Engineer: What surface does this minibinder cover on its target, a Tetratrico peptide repeat group 5 domain-containing protein from Cellulomonas?

The target sequence is: MTDERSAADADLATARRLLSEGGDDATDAAAEHADRAVQAYLELGDVPAAADVLWFLGRLDDSRGRTDDATRHLREAVEGFVVTHDDRADEVADELFALLRRTGQADRLQEFLTWRLWLVGTMSGEQERTAAAGRRRAP

The 90-residue starting binder is: SEEEERKKEVKKMYKALNKKLKRVIKKNIKKLIIFMGGDEEKALKFAKEQREIKKKLMKRFAKENDYVPDEIDDDEEEFEEFVKENLKKQ

Folding the sequences together gives this model.
């Protein structure tokens, strides 16, 4: 737990430092460290942390002109935040919308809006049931 | 009774879900209109598709909670007017 968490935190910190230094080689290395951090956070079950790193990767991919990768990582970040009821979901979704608009991806934009409606609707219903069950079990 | 209290709570959740989904659909409509510009036919088609999804989600929620809704929101015209109003703002 602590050792794997510490390694993930260190990879993320390294990725952010490399990005701030700039340059193509540093940016490639930042992505590699971020990828390792995502995997480690997922293995730890820390979905919000993994989603946060996916958000970072999405922005990094966008800055490199890697539009398909940016779209995928931002969508994965939105999903991670929605399924864990994290308020950051809306901010990432707005960034993904802006990317899809800027790059003219009309089919993907409609697909994304529809997918988000399904996801939010499903998770909102599950959240209400979970909250009600918790109240019934509380002393 | 405990069943009456359960049904009251489910009805409250059902209404809250309906309201939330309508807000999401309206935000989606705005985003589509911003992206596409003034294509009314496409925007109206999209709104109808979004409403059909809401109907499916509302029906699924009711079934999962053994709830028979008293009323079903007849919101088709509401979304059509929302599309037209937002196209005029373009």
């Amino acid at each position: 737990m602590t050792d794997e968490r510490s390694a993930a935190d260190a990879d993320l910190a390294t990725a952010r430092r490399l990005l701030s230094e700039g340059g193509d080689d540093a940016t490639d290395a930042a992505a590699e460290h971020a990828d390792r951090a995502v995997q480690a956070y997922l293995e730890l079950g820390d979905v919000p942390a993994a989603a946060d790193v996916l958000w970072f990767l999405g922005r990094l991919d966008d800055s490199r002109g890697r539009t398909d990768d940016a779209t995928r990582h931002l969508r994965e970040a939105v999903e991670g935040f929605v399924v864990t009821h994290d308020d950051r979901a809306d901010e990432v979704a707005d960034e993904l919308f802006a990317l899809l608009r800027r790059t003219g991806q009309a089919d993907r934009l409609q697909e994304f809006l529809t997918w988000r409606l399904w996801l939010v609707g499903t998770m909102s219903g599950e959240q209400e049931r979970t909250a009600a069950a918790g109240r019934r079990r509380a002393p | 009774s405990e069943e009456e209290e359960r049904k009251k709570e489910v009805k409250k959740m059902y209404k809250a879900l309906n309201k939330k989904l309508k807000r999401v659909i309206k935000k989606n409509i705005k985003k589509l209109i911003i992206f596409m510009g003034g294509d009314e036919e496409k925007a109206l088609k999209f709104a109808k598709e979004q409403r059909e999804i809401k109907k499916k989600l509302m029906k699924r929620f009711a079934k999962e909670n053994d709830y028979v809704p008293d009323e079903i929101d007849d919101d088709e015209e509401e979304f059509e007017e929302f599309v037209k109003e937002n196209l005029k703002k373009q």

Analyst: Two binder helices cover a mostly helical surface, with the target's hydrophobic F97, L109, L113, L117 and W118 flanked by charged residues such as D94 and R129. All structures and outcomes here are computed predictions, with no assay behind them. Each step is compared with the baseline, the best design so far.

Engineer: What does L32I do in the binder's first helix?

Analyst: Computed binding stays about level. Leucine rests against target Q110, and isoleucine also reaches L113, but the added contact brings no clear benefit. The starting design remains the baseline.

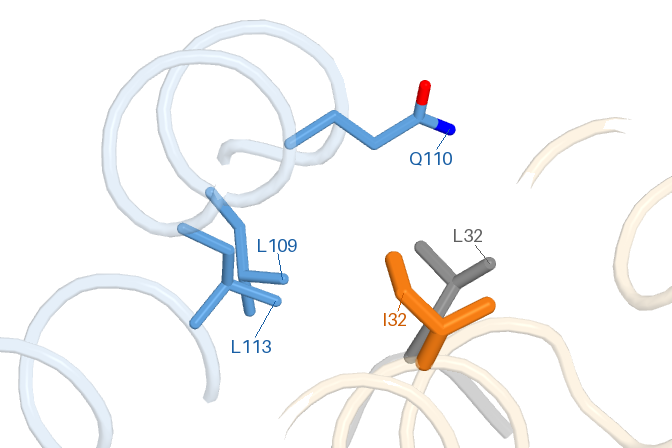
L32I near target L109, Q110 and L113, with the old side chain gray, the new one orange and target residues blue. Each close-up shows one of several predicted models, with close polar atoms joined by dashes; a bond that most other predictions lack is treated as absent in the text.

Engineer: And the pair L32I/I34Q?

Analyst: Again computed binding holds steady. Binder I32 adds the same contact, while glutamine at nearby position 34 only grazes target F97 and R101, where isoleucine sits against R101. The looser fit seems tolerated, and neither change is kept.

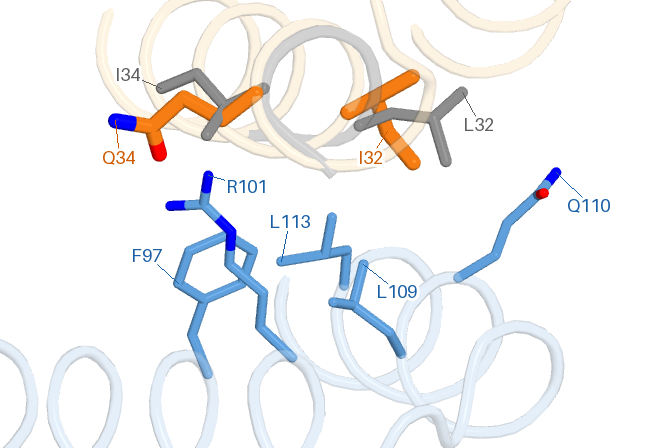
L32I/I34Q with target F97, R101, L109, Q110 and L113.

Engineer: How about V24I/L32T, both in the first helix?

Analyst: The pair leaves computed binding much the same, so the baseline stands. The larger I24 keeps target L117 and adds V120, whereas T32 only brushes target Q110 and L113. Binder F46 picks up contact with Q110. Gains and losses may cancel, or each may matter little.

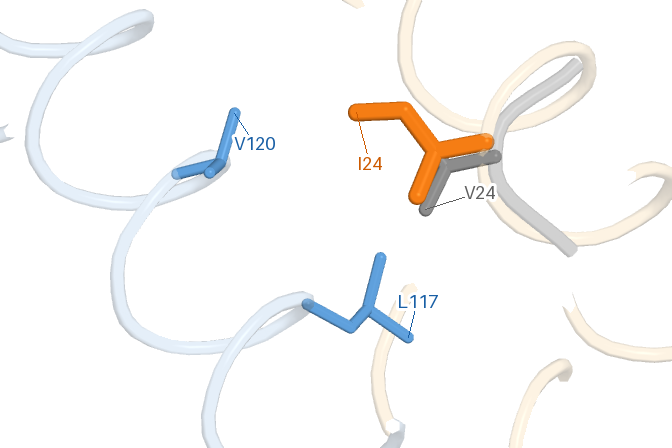
V24I beside target L117 and V120.

Engineer: What happens with N18S?

Analyst: There is no real shift in computed binding, and it isn't carried forward. Neither asparagine nor serine at this first-helix position makes lasting contact with the target.

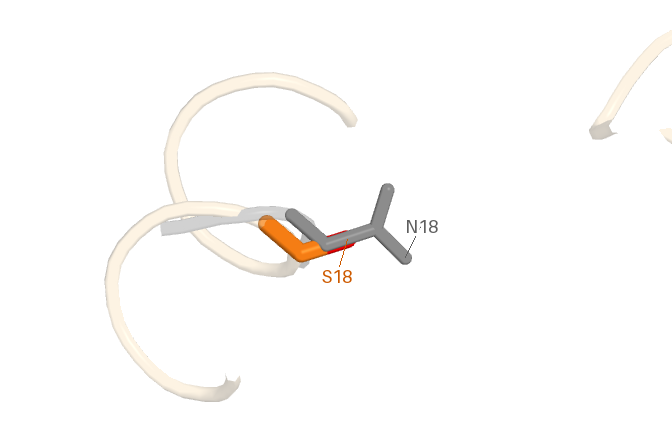
N18S, with no target residue close enough to draw.

Engineer: What about F35I, toward the end of that helix?

Analyst: Computed binding is essentially unchanged. Phenylalanine lies against target R101, G104, A106 and L109, around a loop between helices. Isoleucine keeps A106 and L109 and trades the others for F97, which suggests that the ring is dispensable. The baseline retains F35.

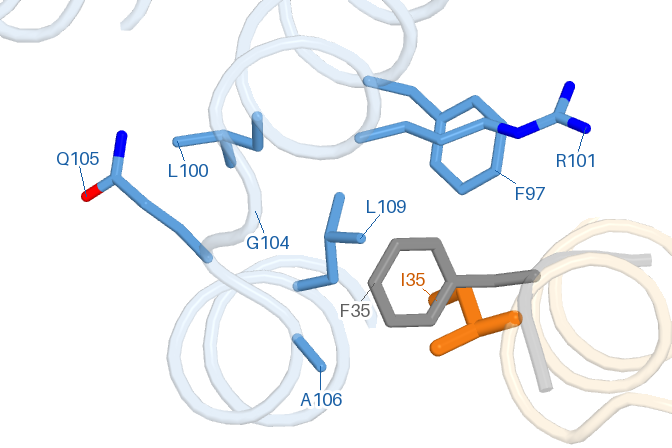
F35I among target F97, R101, G104, A106 and L109.

Engineer: How does K31R fare?

Analyst: It makes little difference to computed binding and is set aside. At this first-helix site, lysine and arginine both form a salt bridge with target D94 and lie against F97 and L113. Lysine's close approach to the positive target R116 disappears, and binder K27 gains a salt bridge to D94, without evident benefit.

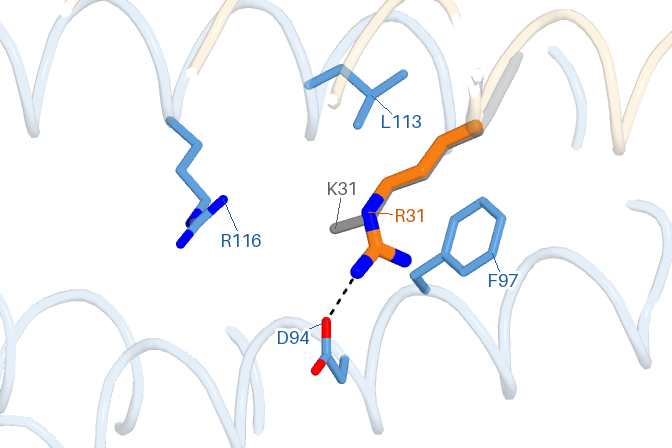
K31R with target D94, F97, L113 and R116.

Engineer: And K31Y at the same position?

Analyst: Computed binding goes up, making this the new baseline. Tyrosine replaces the salt bridge with a hydrogen bond to target D94 and rests against D94, F97 and L113. Binder K27 now pairs with D94, though it also nears the like-charged target R116, and binder F35 adds target Q105. Since the K27 bridge also appears with arginine, the likelier explanation is tyrosine itself: its ring suits the hydrophobic patch while its hydroxyl serves the acidic edge.

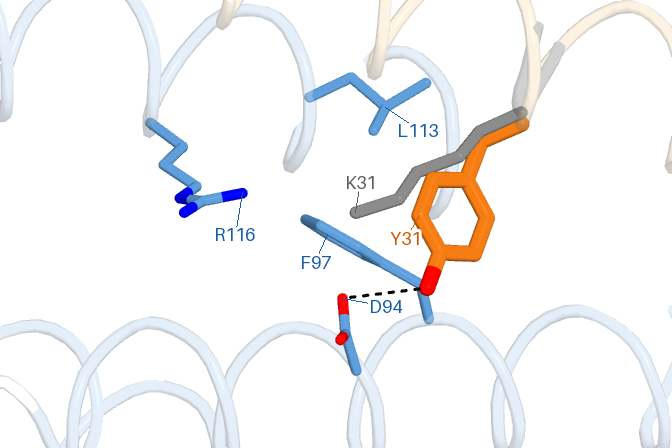
K31Y with target D94, F97, L113 and R116.

Engineer: In the second helix, what does F46H/I53P do?

Analyst: It sends computed binding down, and both changes are dropped. Binder F46 contacts target Q110 and L113, while histidine hydrogen-bonds to Q110 but leaves L113. Proline keeps isoleucine's contacts with target L117 and W118, yet lacks the backbone hydrogen that helices rely on. Among other shifts, binder Q50 loses its hydrogen bond to target T114. Helix strain or poorer hydrophobic cover could be responsible, but this step cannot separate them.

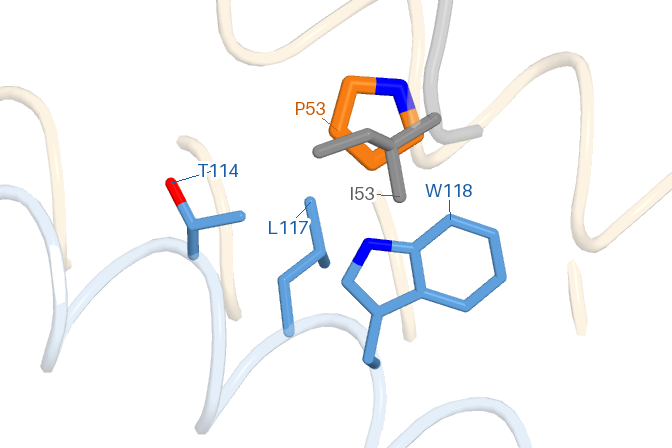
I53P near target T114, L117 and W118.

Engineer: What comes of E71K?

Analyst: Computed binding hardly moves, so E71 stays. This binder loop position has no stable target contact with either charge. A salt bridge appears between binder E64 and target R129, with no clear payoff.

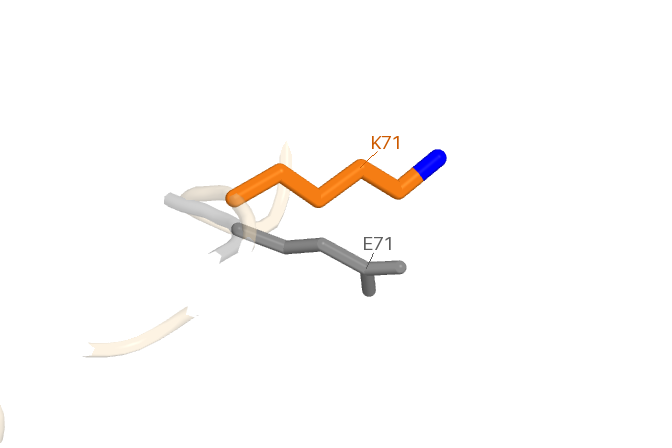
E71K, with no target residue near enough to show.

Engineer: And F35V/N65Q, one change in each helix?

Analyst: The result is similar computed binding, and the baseline holds. Valine retains target R101, A106 and L109 but gives up phenylalanine's contacts with loop residues G104 and Q105. At binder position 65, both amides lie against target R129.

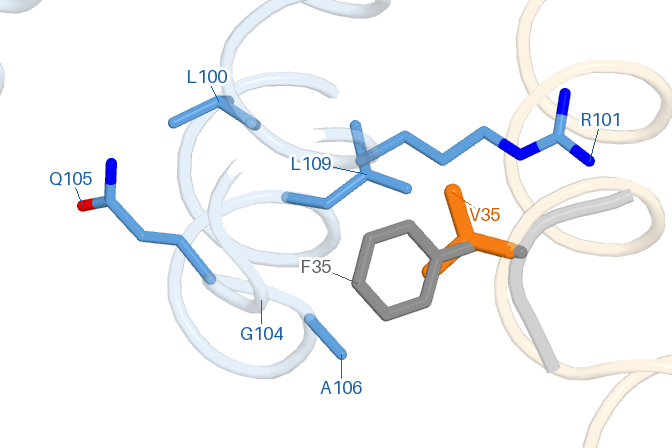
F35V among target R101, G104, Q105, A106 and L109.

Engineer: What about K20R/F35I in the first helix?

Analyst: Computed binding goes down, so neither is kept. Arginine preserves lysine's contact with target V120 and hydrogen bond to S124. Isoleucine holds target R101 and L109 but loses G104, Q105 and A106. That loss may contribute, but F35I alone is neutral in the starting design and the valine pair is tolerated, so K20R or the combination with Y31 could also matter.

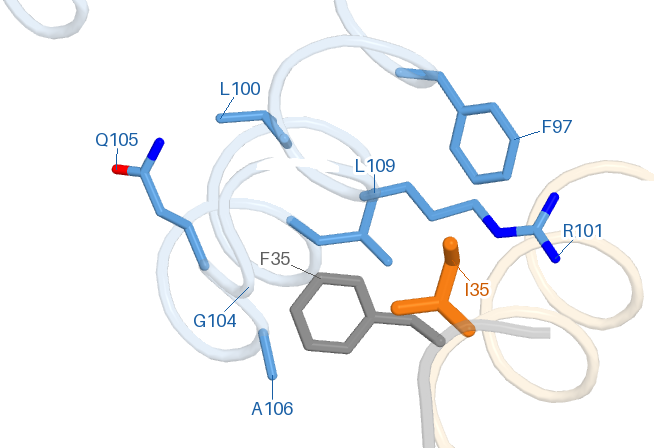
F35I with target F97, R101, G104, Q105, A106 and L109.

Engineer: How does E9Q/F35M, also in the first helix, turn out?

Analyst: With this pair computed binding goes up, and both changes enter the baseline. Glutamine gives up binder E9's salt bridge to target R135, while binder E64 gains one to target R129. Methionine touches the same target residues as phenylalanine: R101, G104, Q105, A106 and L109. Its flexible chain may follow the loop more comfortably, though this step alone cannot assign the credit.

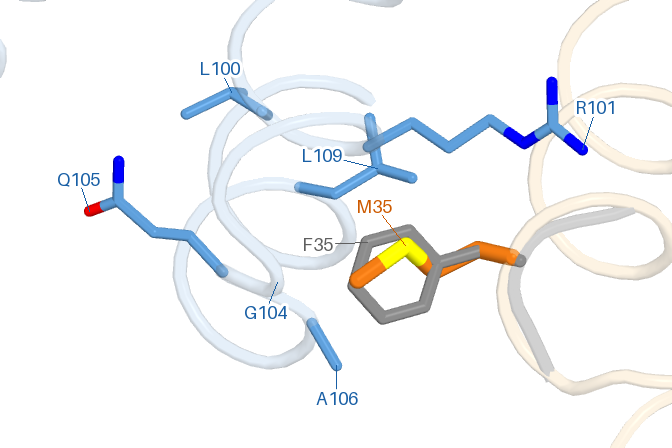
F35M among target R101, G104, Q105, A106 and L109.

Engineer: What does M35F do, with Q9 left in place?

Analyst: Computed binding goes down, so M35 stays. This isolates position 35 and shows that the predictions prefer methionine to phenylalanine in this background. Both touch the same target residues, so a better fit of shape remains an inference.

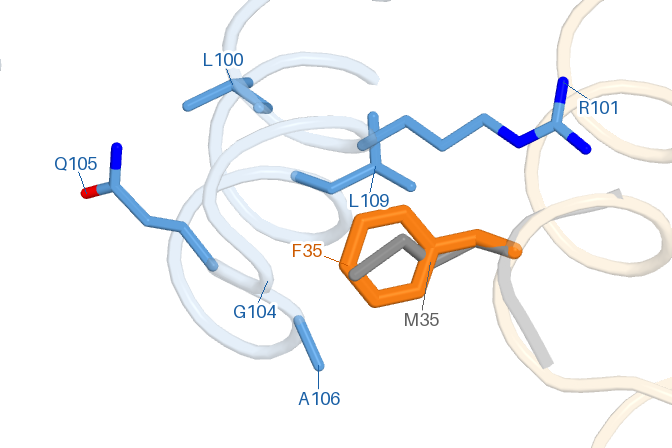
M35F among target R101, G104, Q105, A106 and L109.

Engineer: And M36A, next door?

Analyst: That takes computed binding down and is discarded. Binder M36 only skims target A106 and Q110, and alanine makes no lasting contact. Such light contacts hardly explain the result, though methionine might support neighboring side chains.

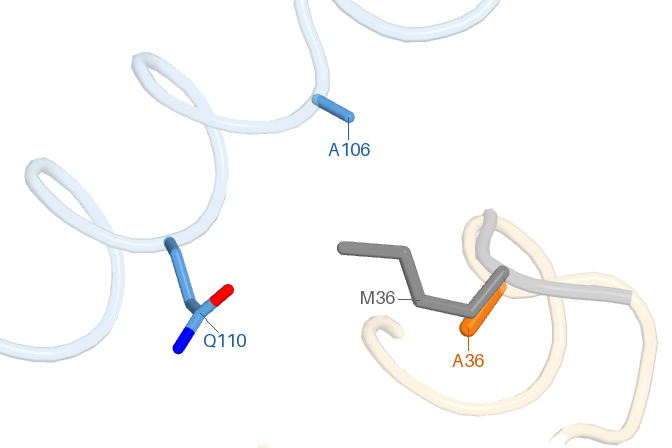
M36A near target A106 and Q110.

Engineer: What happens with K30A/M35F?

Analyst: Computed binding goes down, leaving the baseline as it is. Neither residue at first-helix position 30 steadily engages the target, and position 35 keeps its partners around the target loop. The drop is consistent with M35F alone, leaving the effect of K30A uncertain.

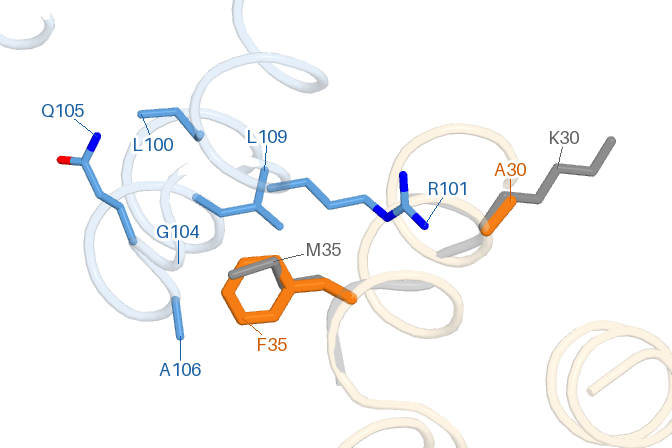
K30A/M35F with target R101, G104, Q105, A106 and L109.

Engineer: How about R60Q in the second helix?

Analyst: Computed binding remains about even, and the change isn't adopted. Glutamine loses arginine's hydrogen bond to target T122 and finds no stable replacement, suggesting that this bond contributes little.

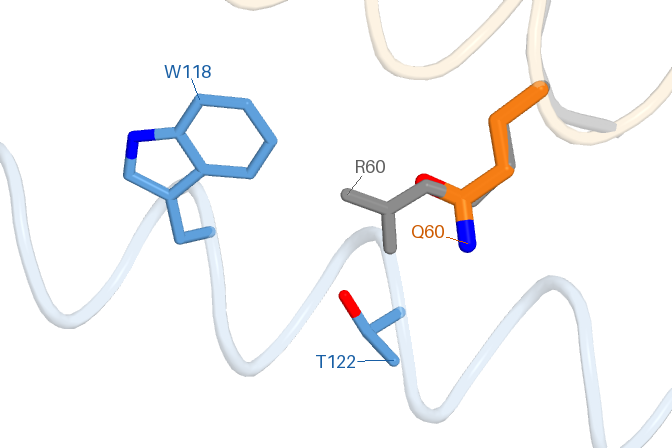
R60Q near target W118 and T122.

Engineer: Which design is best overall?

Analyst: The one carrying E9Q/K31Y/F35M. Its computed binding is far above that of the start, and its interface is predicted with confidence.

Its sequence is: SEEEERKKQVKKMYKALNKKLKRVIKKNIKYLIIMMGGDEEKALKFAKEQREIKKKLMKRFAKENDYVPDEIDDDEEEFEEFVKENLKKQ

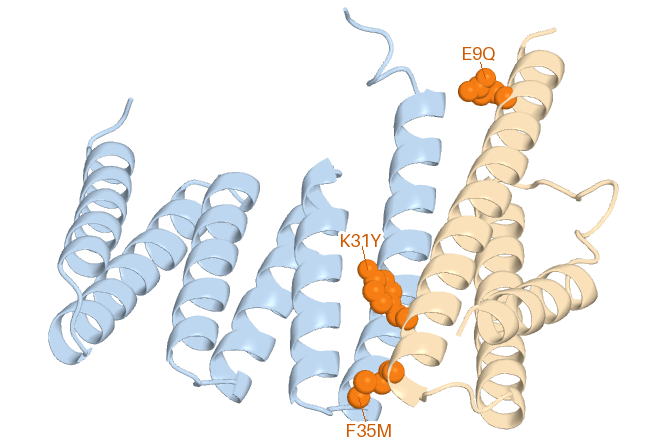
The whole final complex, with the target pale blue, the binder pale orange and the E9Q/K31Y/F35M side chains as orange spheres.

Engineer: So what does this target want from a binder?

Analyst: The predictions favor tyrosine at binder position 31, covering target F97 and L113 while hydrogen-bonding to D94, and flexible, hydrophobic methionine at 35, against the loop region from target R101 to L109. They also favor keeping binder M36.

In the modelled interface, the binder's hydrophobic V24, I25, F46, I53 and L57 cover target L113, L117 and W118. Around them, binder K20, N28 and Q50 hydrogen-bond to target S124, the L113 backbone and T114, respectively, while binder K27 and E64 pair with target D94 and R129. The individual worth of these contacts is untested. Binder positions 18, 32, 60 and 71 tolerate the changes tried.

The predictions argue against restoring phenylalanine at 35, trimming 36 to alanine, combining K20R with F35I, or pairing histidine at 46 with proline at 53 in the second helix.